The target is a NUDIX hydrolase.

Target sequence: MEKIVPPAPGDPRRPLGPRDPGDAWVEGDRGRFWGRFGSAGLLAHDAEKGILLQHRATWSDHGGTWGLPGGALHQGEDPVTGALREAFEEAAVPEQNVRVLFTSVFDVGYWSYTTVAVQVVEPFEPAISDPESIELEWIPVHEVAGTNLHPAFAASWPALSERLLDHQRPLLHGGR

Starting minibinder: SEDDEPLTEEEEEDVADAMVMLKGFLEYAKEQGGKEADKVILLFRLMIKSFGKKIIRRALKRLQ

In silico complex, binder last:
């Protein structure tokens, strides 16, 4: 059913460093998706600043849009681990400064994308750490929908934002 | 000189990747017109870090 397609030279998705078997396209009945073993991205929420978004460079896939740090999973890599790894590599997000709230999976059968929602528990300064982002910004939660978002993130944001708000309410009974 | 050495097949693919990225980057830098100099320098250094000086030099030469 599915077909694994290595990225061609010049494809904006080709890895800039060591290649991993996960750095490939998966093609099936519902389209083509990046990540042989799936992909994951980090939805980092700061109570005062909002959501960390990256402005994708015009030379990257969906250049010019705003989205989450993320990418293809390594073989056998847990999606939480992969999202944190990618966010550190792309935006210098230190994993010790965030706490996982929930995950949200978009699954088409032969491929999946996991959004890993985390709460900032210690402030940090994000930094452009690869050449595929030209800007990193915290966007207030209520302003995210009005941003020129990566289409897949735009589609998922209403449900993600609703879950974020639900998780914040339970914090009144403890901070464990 | 070292600029005349044949590239491996993998290096040719890397040069192709670098050329696509550098073409977009150079347009971006031109549009900034001297603004955001620190960011432009940072992005270029990150490209060199990712591809290496050899690949970037070859890619730039081909774009001229």
């Amino acid at each position: 059913m599915e077909k694994i397609v290595p990225p061609a030279p010049g494809d904006p998705r080709r890895p800039l460093g060591p290649r991993d078997p996960g750095d490939a396209w998966v093609e099936g009945d519902r389209g083509r998706f990046w990540g042989r073993f799936g992909s994951a991205g980090l939805l980092a929420h700061d109570a005062e600043k909002g959501i960390l978004l990256q402005h994708r460079a015009t030379w990257s896939d969906h250049g010019g849009t705003w989205g989450l740090p993320g990418g293809a999973l390594h073989q056998g890599e847990d999606p939480v681990t992969g999202a944190l790894r990618e966010a550190f590599e792309e935006a210098a997000v230190p994993e010790q400064n965030v706490r996982v709230l929930f995950t949200s999976v978009f699954d088409v059968g032969y491929w999946s994308y996991t959004t890993v929602a985390v709460q900032v528990v210690e402030p940090f300064e994000p930094a452009i750490s690869d050449p595929e982002s030209i800007e990193l910004e915290w966007i207030p939660v209520h302003e995210v929908a009005g941003t020129n978002l990566h289409p897949a993130f735009a589609a998922s944001w209403p449900a993600l934002s609703e879950r974020l708000l639900d998780h914040q309410r339970p914090l009144l009974h403890g901070g464990r | 000189s070292e600029d005349d050495e044949p590239l491996t097949e993998e290096e040719e693919e890397d040069v192709a990747d670098a050329m696509v990225m550098l073409k977009g980057f150079l347009e971006y830098a031109k549009e900034q017109g001297g603004k955001e100099a620190d960011k432009v320098i940072l992005l270029f250094r990150l490209m060199i870090k990712s591809f290496g000086k050899k690949i970037i030099r070859r890619a730039l030469k081909r774009l001229q």

Every structure and binding outcome here is a computed prediction, not a measurement.

Q: How does the starting binder fare with p.Glu13Ala, p.Phe25Ala and p.Leu26Ile in helix 1?

A: It ranks worse, and its placement becomes uncertain. Binder Glu13 had paired with target Arg14, and binder Phe25 lay against target Trp59. Alanine may cover that ring too poorly, though the edits cannot be separated.

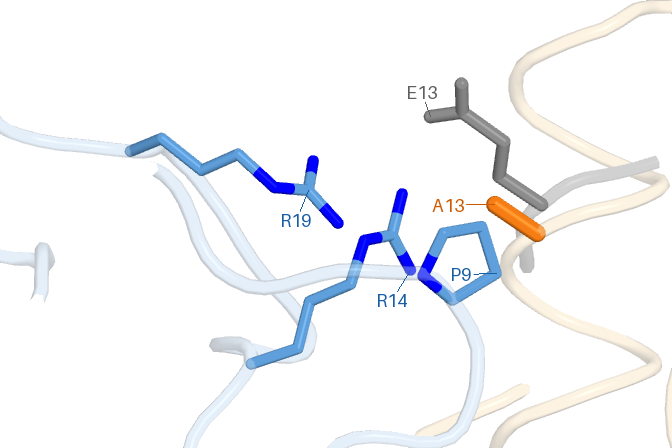
The p.Glu13Ala edit, old side chain gray and new orange, with target Pro9, Arg14 and Arg19 in blue. These views use one predicted model apiece and draw its polar contacts as dashes; the discussion ignores those that don't recur across predictions.

Q: What about p.Met47Tyr, p.Ser50Asp and p.Lys61Gln?

A: This design scores far below the start, with no reliable pose. In helix 2, binder Met47 met target Trp59 and Pro131, and binder Ser50 met target Leu16. A rigid ring and a new charge may suit this nonpolar patch poorly.

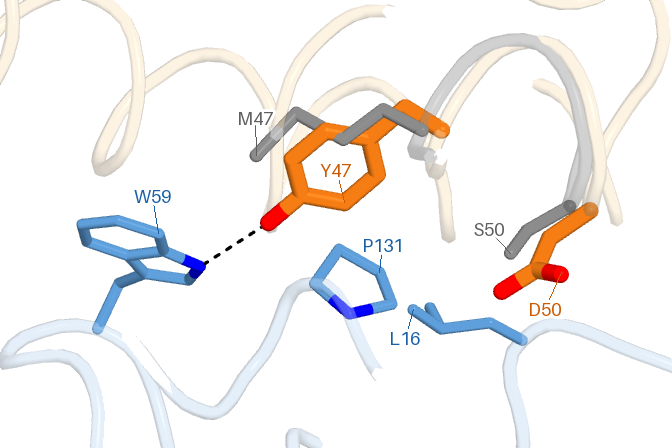
Edits p.Met47Tyr and p.Ser50Asp with target Leu16, Trp59 and Pro131.

Q: What do p.Glu13Ala, p.Ala16Val and p.Phe25Leu do?

A: The design ranks better and becomes the current lead. Binder Ala13 makes a backbone hydrogen bond to target Arg14, whose salt bridge passes from binder position 13 to Asp14. The larger binder Val16 rests on target Pro9, while binder Leu25 still covers target Trp59. Together these may outweigh the packing lost at binder Val20 and Tyr28.

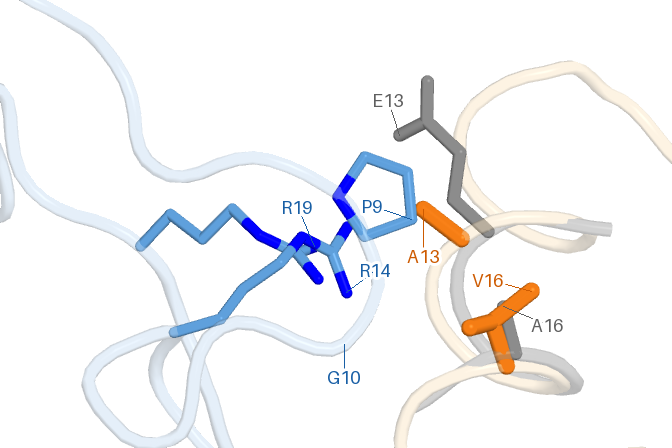
Edits p.Glu13Ala and p.Ala16Val with target Pro9, Gly10 and Arg14.

Q: How do p.Glu10Lys, p.Leu42Asn and p.Phe51Arg affect the current lead?

A: They are predicted to be harmful. Reversing the charge at binder position 10 removes its salt bridge to target Arg19, and binder Asp14 loses that partner too. Binder Arg51 still reaches target Leu16, but binder Met21 no longer does. A new bridge from binder Lys39 to target Glu135 apparently cannot compensate.

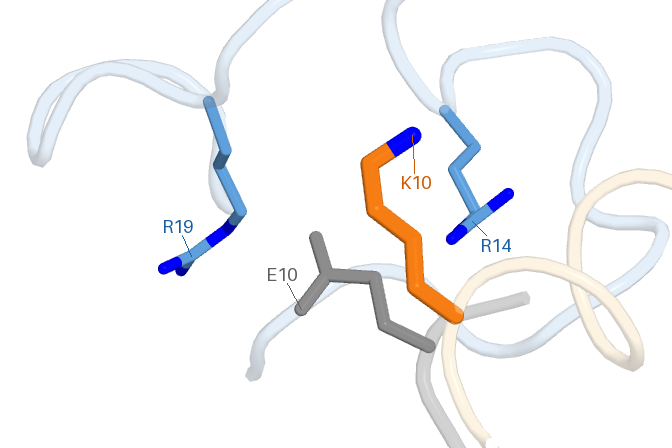
The p.Glu10Lys edit with target Arg14 and Arg19.

Q: What follows from p.Asp14Trp, p.Met21Ile and p.Leu46Asp?

A: The design ranks far worse and cannot be placed confidently. Binder Asp14 had bridged target Arg14 and Arg19, while binder Met21 touched target Leu16, Trp59 and Pro131. Binder Leu46 lay along the target loop from Ile128 to Pro131, where aspartate could repel target Asp130.

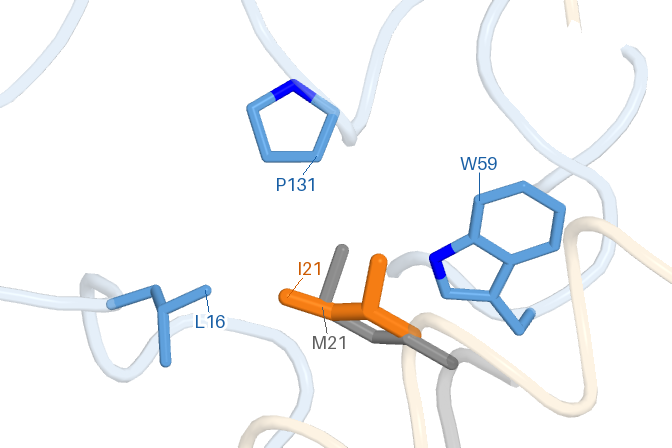
The p.Met21Ile edit with target Leu16, Trp59 and Pro131.

Q: And p.Leu26Ile, p.Ser50Lys and p.Phe51Ala?

A: This set scores far below the current lead, without a dependable pose. Binder Phe51 had leaned on target Leu16, which binder Ser50 only grazed, and binder Leu26 had no lasting contact. Those contacts alone do not explain so large a drop.

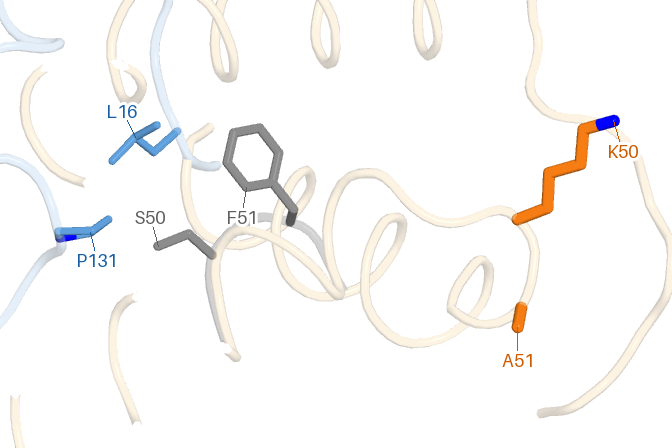
Edits p.Ser50Lys and p.Phe51Ala, overlaid on the earlier pose, with target Leu16 and Pro131.

Q: How do p.Glu10Lys, p.Leu42Glu and p.Leu43Glu fare?

A: They are predicted to be very harmful, leaving the pose unresolved. Binder Leu43 had sat against target Trp59, and burying glutamate there is probably costly. Binder Lys10 also cannot pair with target Arg19 as glutamate did.

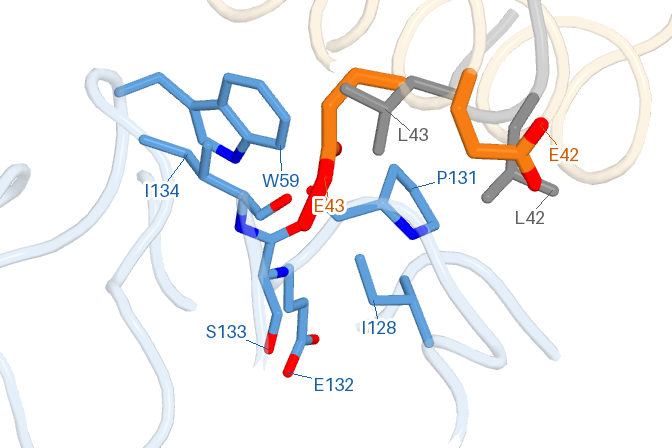
Edits p.Leu43Glu and p.Leu42Glu with target Trp59, Ile128 and Pro131.

Q: What happens with p.Lys39Asn, p.Leu42Tyr and p.Ser50Asp?

A: The design ranks far worse, with no clear placement. Binder Lys39 had lain against target Ile134 and hydrogen-bonded to its backbone, and asparagine may be too short for both. The other edited residues only brushed the target.

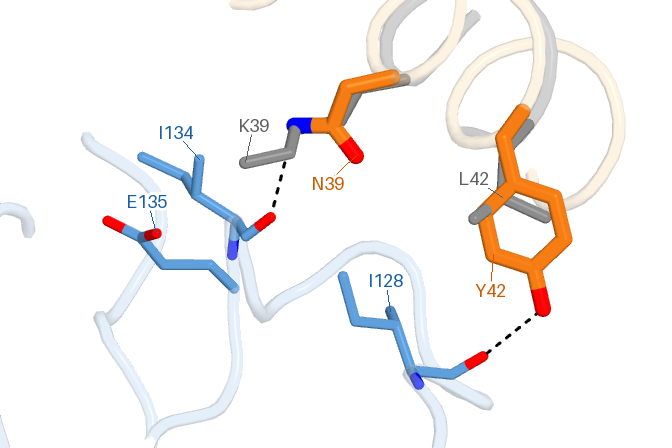
Edits p.Lys39Asn and p.Leu42Tyr with target Ile128, Ile134 and Glu135.

Q: What about p.Ala13Glu, p.Val16Ala and p.Ser50Asp?

A: The result scores below the current lead. Binder Glu13 regains its bridge to target Arg14, but binder Ala16 loses touch with target Pro9, and binder Asp50 puts a charge against nonpolar target Leu16. The restored bridge seems insufficient to offset these changes.

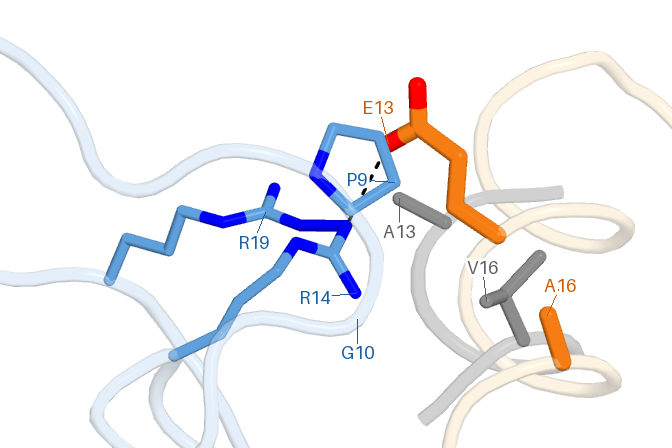
Edits p.Ala13Glu and p.Val16Ala with target Pro9, Gly10 and Arg14.

Q: Where do p.Glu2Asp, p.Ile48Val and p.Phe51Ala leave the design?

A: It ranks far worse, and its pose is uncertain. Of these binder residues, only Phe51 had a steady partner, target Leu16. Lost packing may matter in this setting, but effects within the binder are also possible.

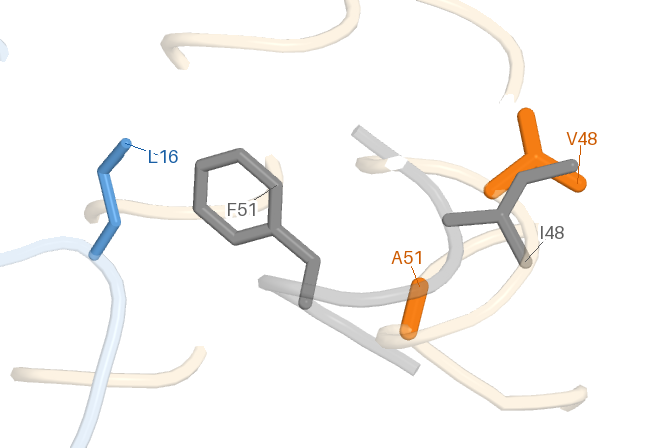
Edits p.Phe51Ala and p.Ile48Val, overlaid on the earlier pose, with target Leu16.

Q: What do p.Asp14Pro, p.Tyr28His and p.Lys39Leu do?

A: They are predicted to be very harmful, and no trustworthy pose emerges. Proline cannot bridge the target arginines and may distort helix 1. Binder Tyr28 and Lys39 both touched target Ile134, and leucine's side chain cannot donate a hydrogen bond.

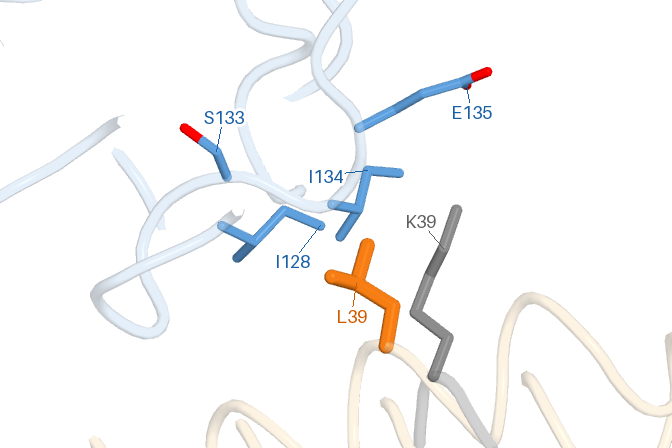
The p.Lys39Leu edit, overlaid on the earlier pose, with target Ile134 and Glu135.

Q: And p.Asp14Ala, p.Lys39Arg and p.Leu46Pro?

A: This design scores far below the current lead and lacks a reliable pose. Binder Arg39 keeps its positive charge, but binder Ala14 offers the target arginines none. Proline probably disrupts helix 2 where binder Leu46 met the target loop.

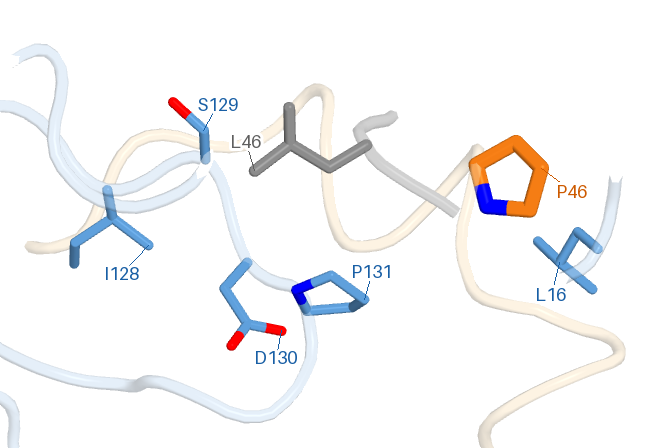
The p.Leu46Pro edit with target Ile128, Ser129, Asp130 and Pro131.

Q: How do p.Met19Glu, p.Leu26Ile and p.Ile48Val fare?

A: The design ranks better and is carried forward as the current lead. None of these positions steadily touches the target before or after, so contacts do not explain the gain. An effect on the binder's own fold is possible.

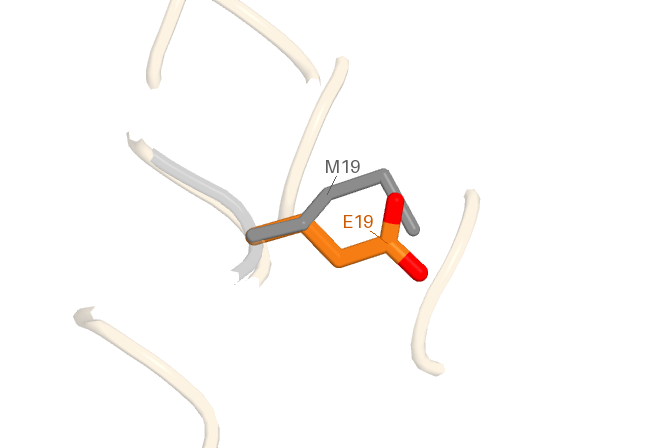
The p.Met19Glu edit, with no target residue near enough to draw.

Q: What follows from p.Glu10His, p.Leu25Tyr and p.Leu46Gly?

A: The design ranks far worse, with its placement in doubt. Glycine removes the side chain that lay along target Ile128 to Pro131 and may loosen helix 2. Tyrosine might also fit target Trp59 less well than leucine.

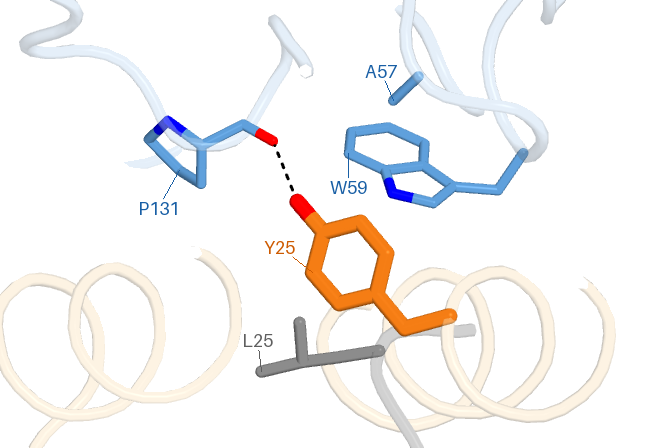
The p.Leu25Tyr edit with target Ala57, Trp59 and Pro131.

Q: What about p.Asp14Gln, p.Leu25Val and p.Lys39Tyr?

A: Together they are predicted to be very harmful, giving no convincing pose. They remove the charges that paired binder Asp14 with target Arg14 and binder Lys39 with target Glu135. Binder Val25 may also fall short of target Trp59.

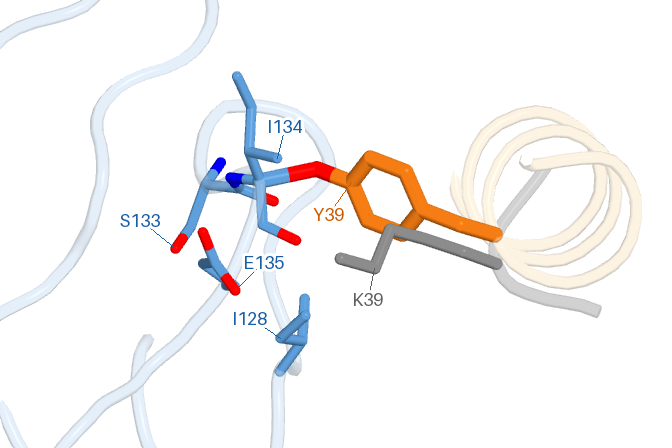
The p.Lys39Tyr edit with target Ile134 and Glu135.

Q: What happens with p.Ser50Lys, p.Phe51Ala and p.Lys53Pro?

A: The design scores above the current lead and replaces it. Binder Lys50 lies across target Leu16 and Pro131 and forms a salt bridge with target Asp130, plausibly using both its hydrocarbon stem and its charged tip. Binder Ala51 still touches target Leu16, now joined by binder Met47, and binder Leu42 settles against target Ile128. Binder Pro53, in helix 3, has no steady contact.

The same edits at 50 and 51 appeared earlier in a design that ranked far worse. Their effect therefore seems to depend on one or more of binder Glu19, Val48 and Pro53.

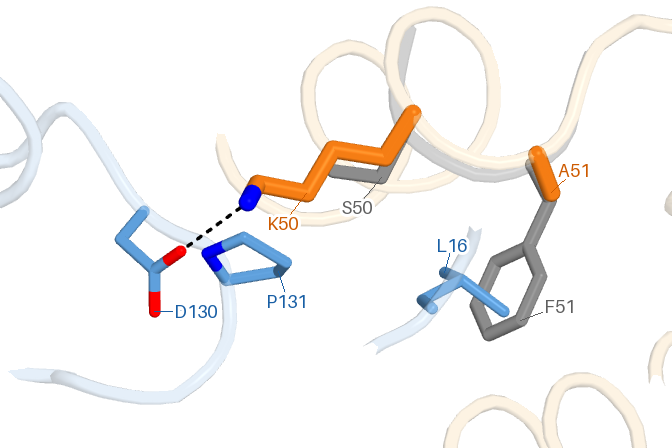
Edits p.Ser50Lys and p.Phe51Ala with target Leu16, Asp130 and Pro131.

Q: How do p.Met21Leu, p.Lys39Thr and p.Leu42Val fare?

A: The design ranks worse. Binder Leu21 keeps methionine's partners, but binder Thr39 loses the hydrogen bond to target Ile134 and the bridge to target Glu135. Binder Val42 only skims target Ile128, and binder Leu46 loses target Pro131. Shorter reach is a plausible cause.

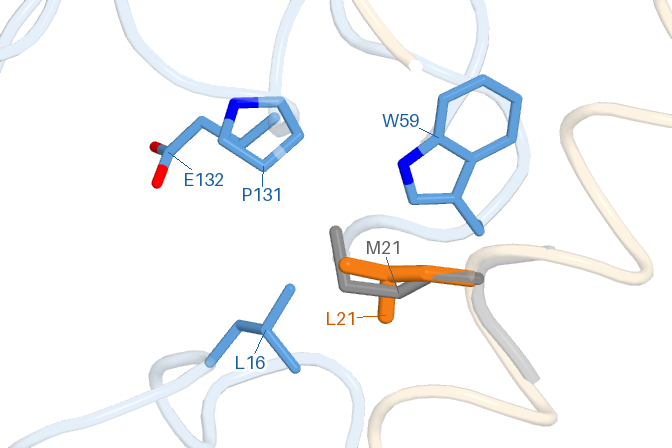
The p.Met21Leu edit with target Leu16, Trp59 and Pro131.

The best design overall ranks far better than the start. It carries p.Glu13Ala, p.Ala16Val, p.Met19Glu, p.Phe25Leu, p.Leu26Ile, p.Ile48Val, p.Ser50Lys, p.Phe51Ala and p.Lys53Pro.

Its sequence: SEDDEPLTEEEEADVVDAEVMLKGLIEYAKEQGGKEADKVILLFRLMVKKAGPKIIRRALKRLQ

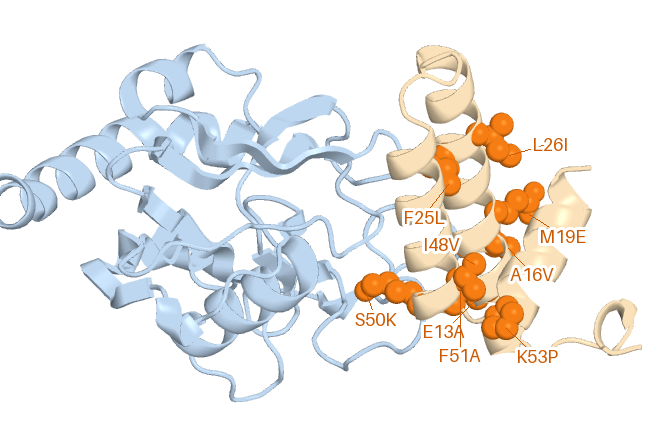
The final complex, target pale blue and binder pale orange, with side chains changed from the start as orange spheres.

The predictions favor a nonpolar centre, with binder Met21, Leu25, Leu43 and Met47 around target Trp59, and binder Leu42 and Leu46 against the target loop at Ile128. At one edge, they favor acidic binder Glu10, Asp14 and Asp17 facing the target arginines, and compact binder Ala13 and Val16 on target Pro9. In helix 2, they favor long, positive binder Lys39 and Lys50 reaching target Glu135 and Asp130, although the Lys50 and Ala51 pair depends on the surrounding binder sequence.

They disfavor designs that put acids in the nonpolar centre, remove the edge charges, or place proline or glycine within the contacting helices. Because the edits came in groups, each single-position preference remains an inference.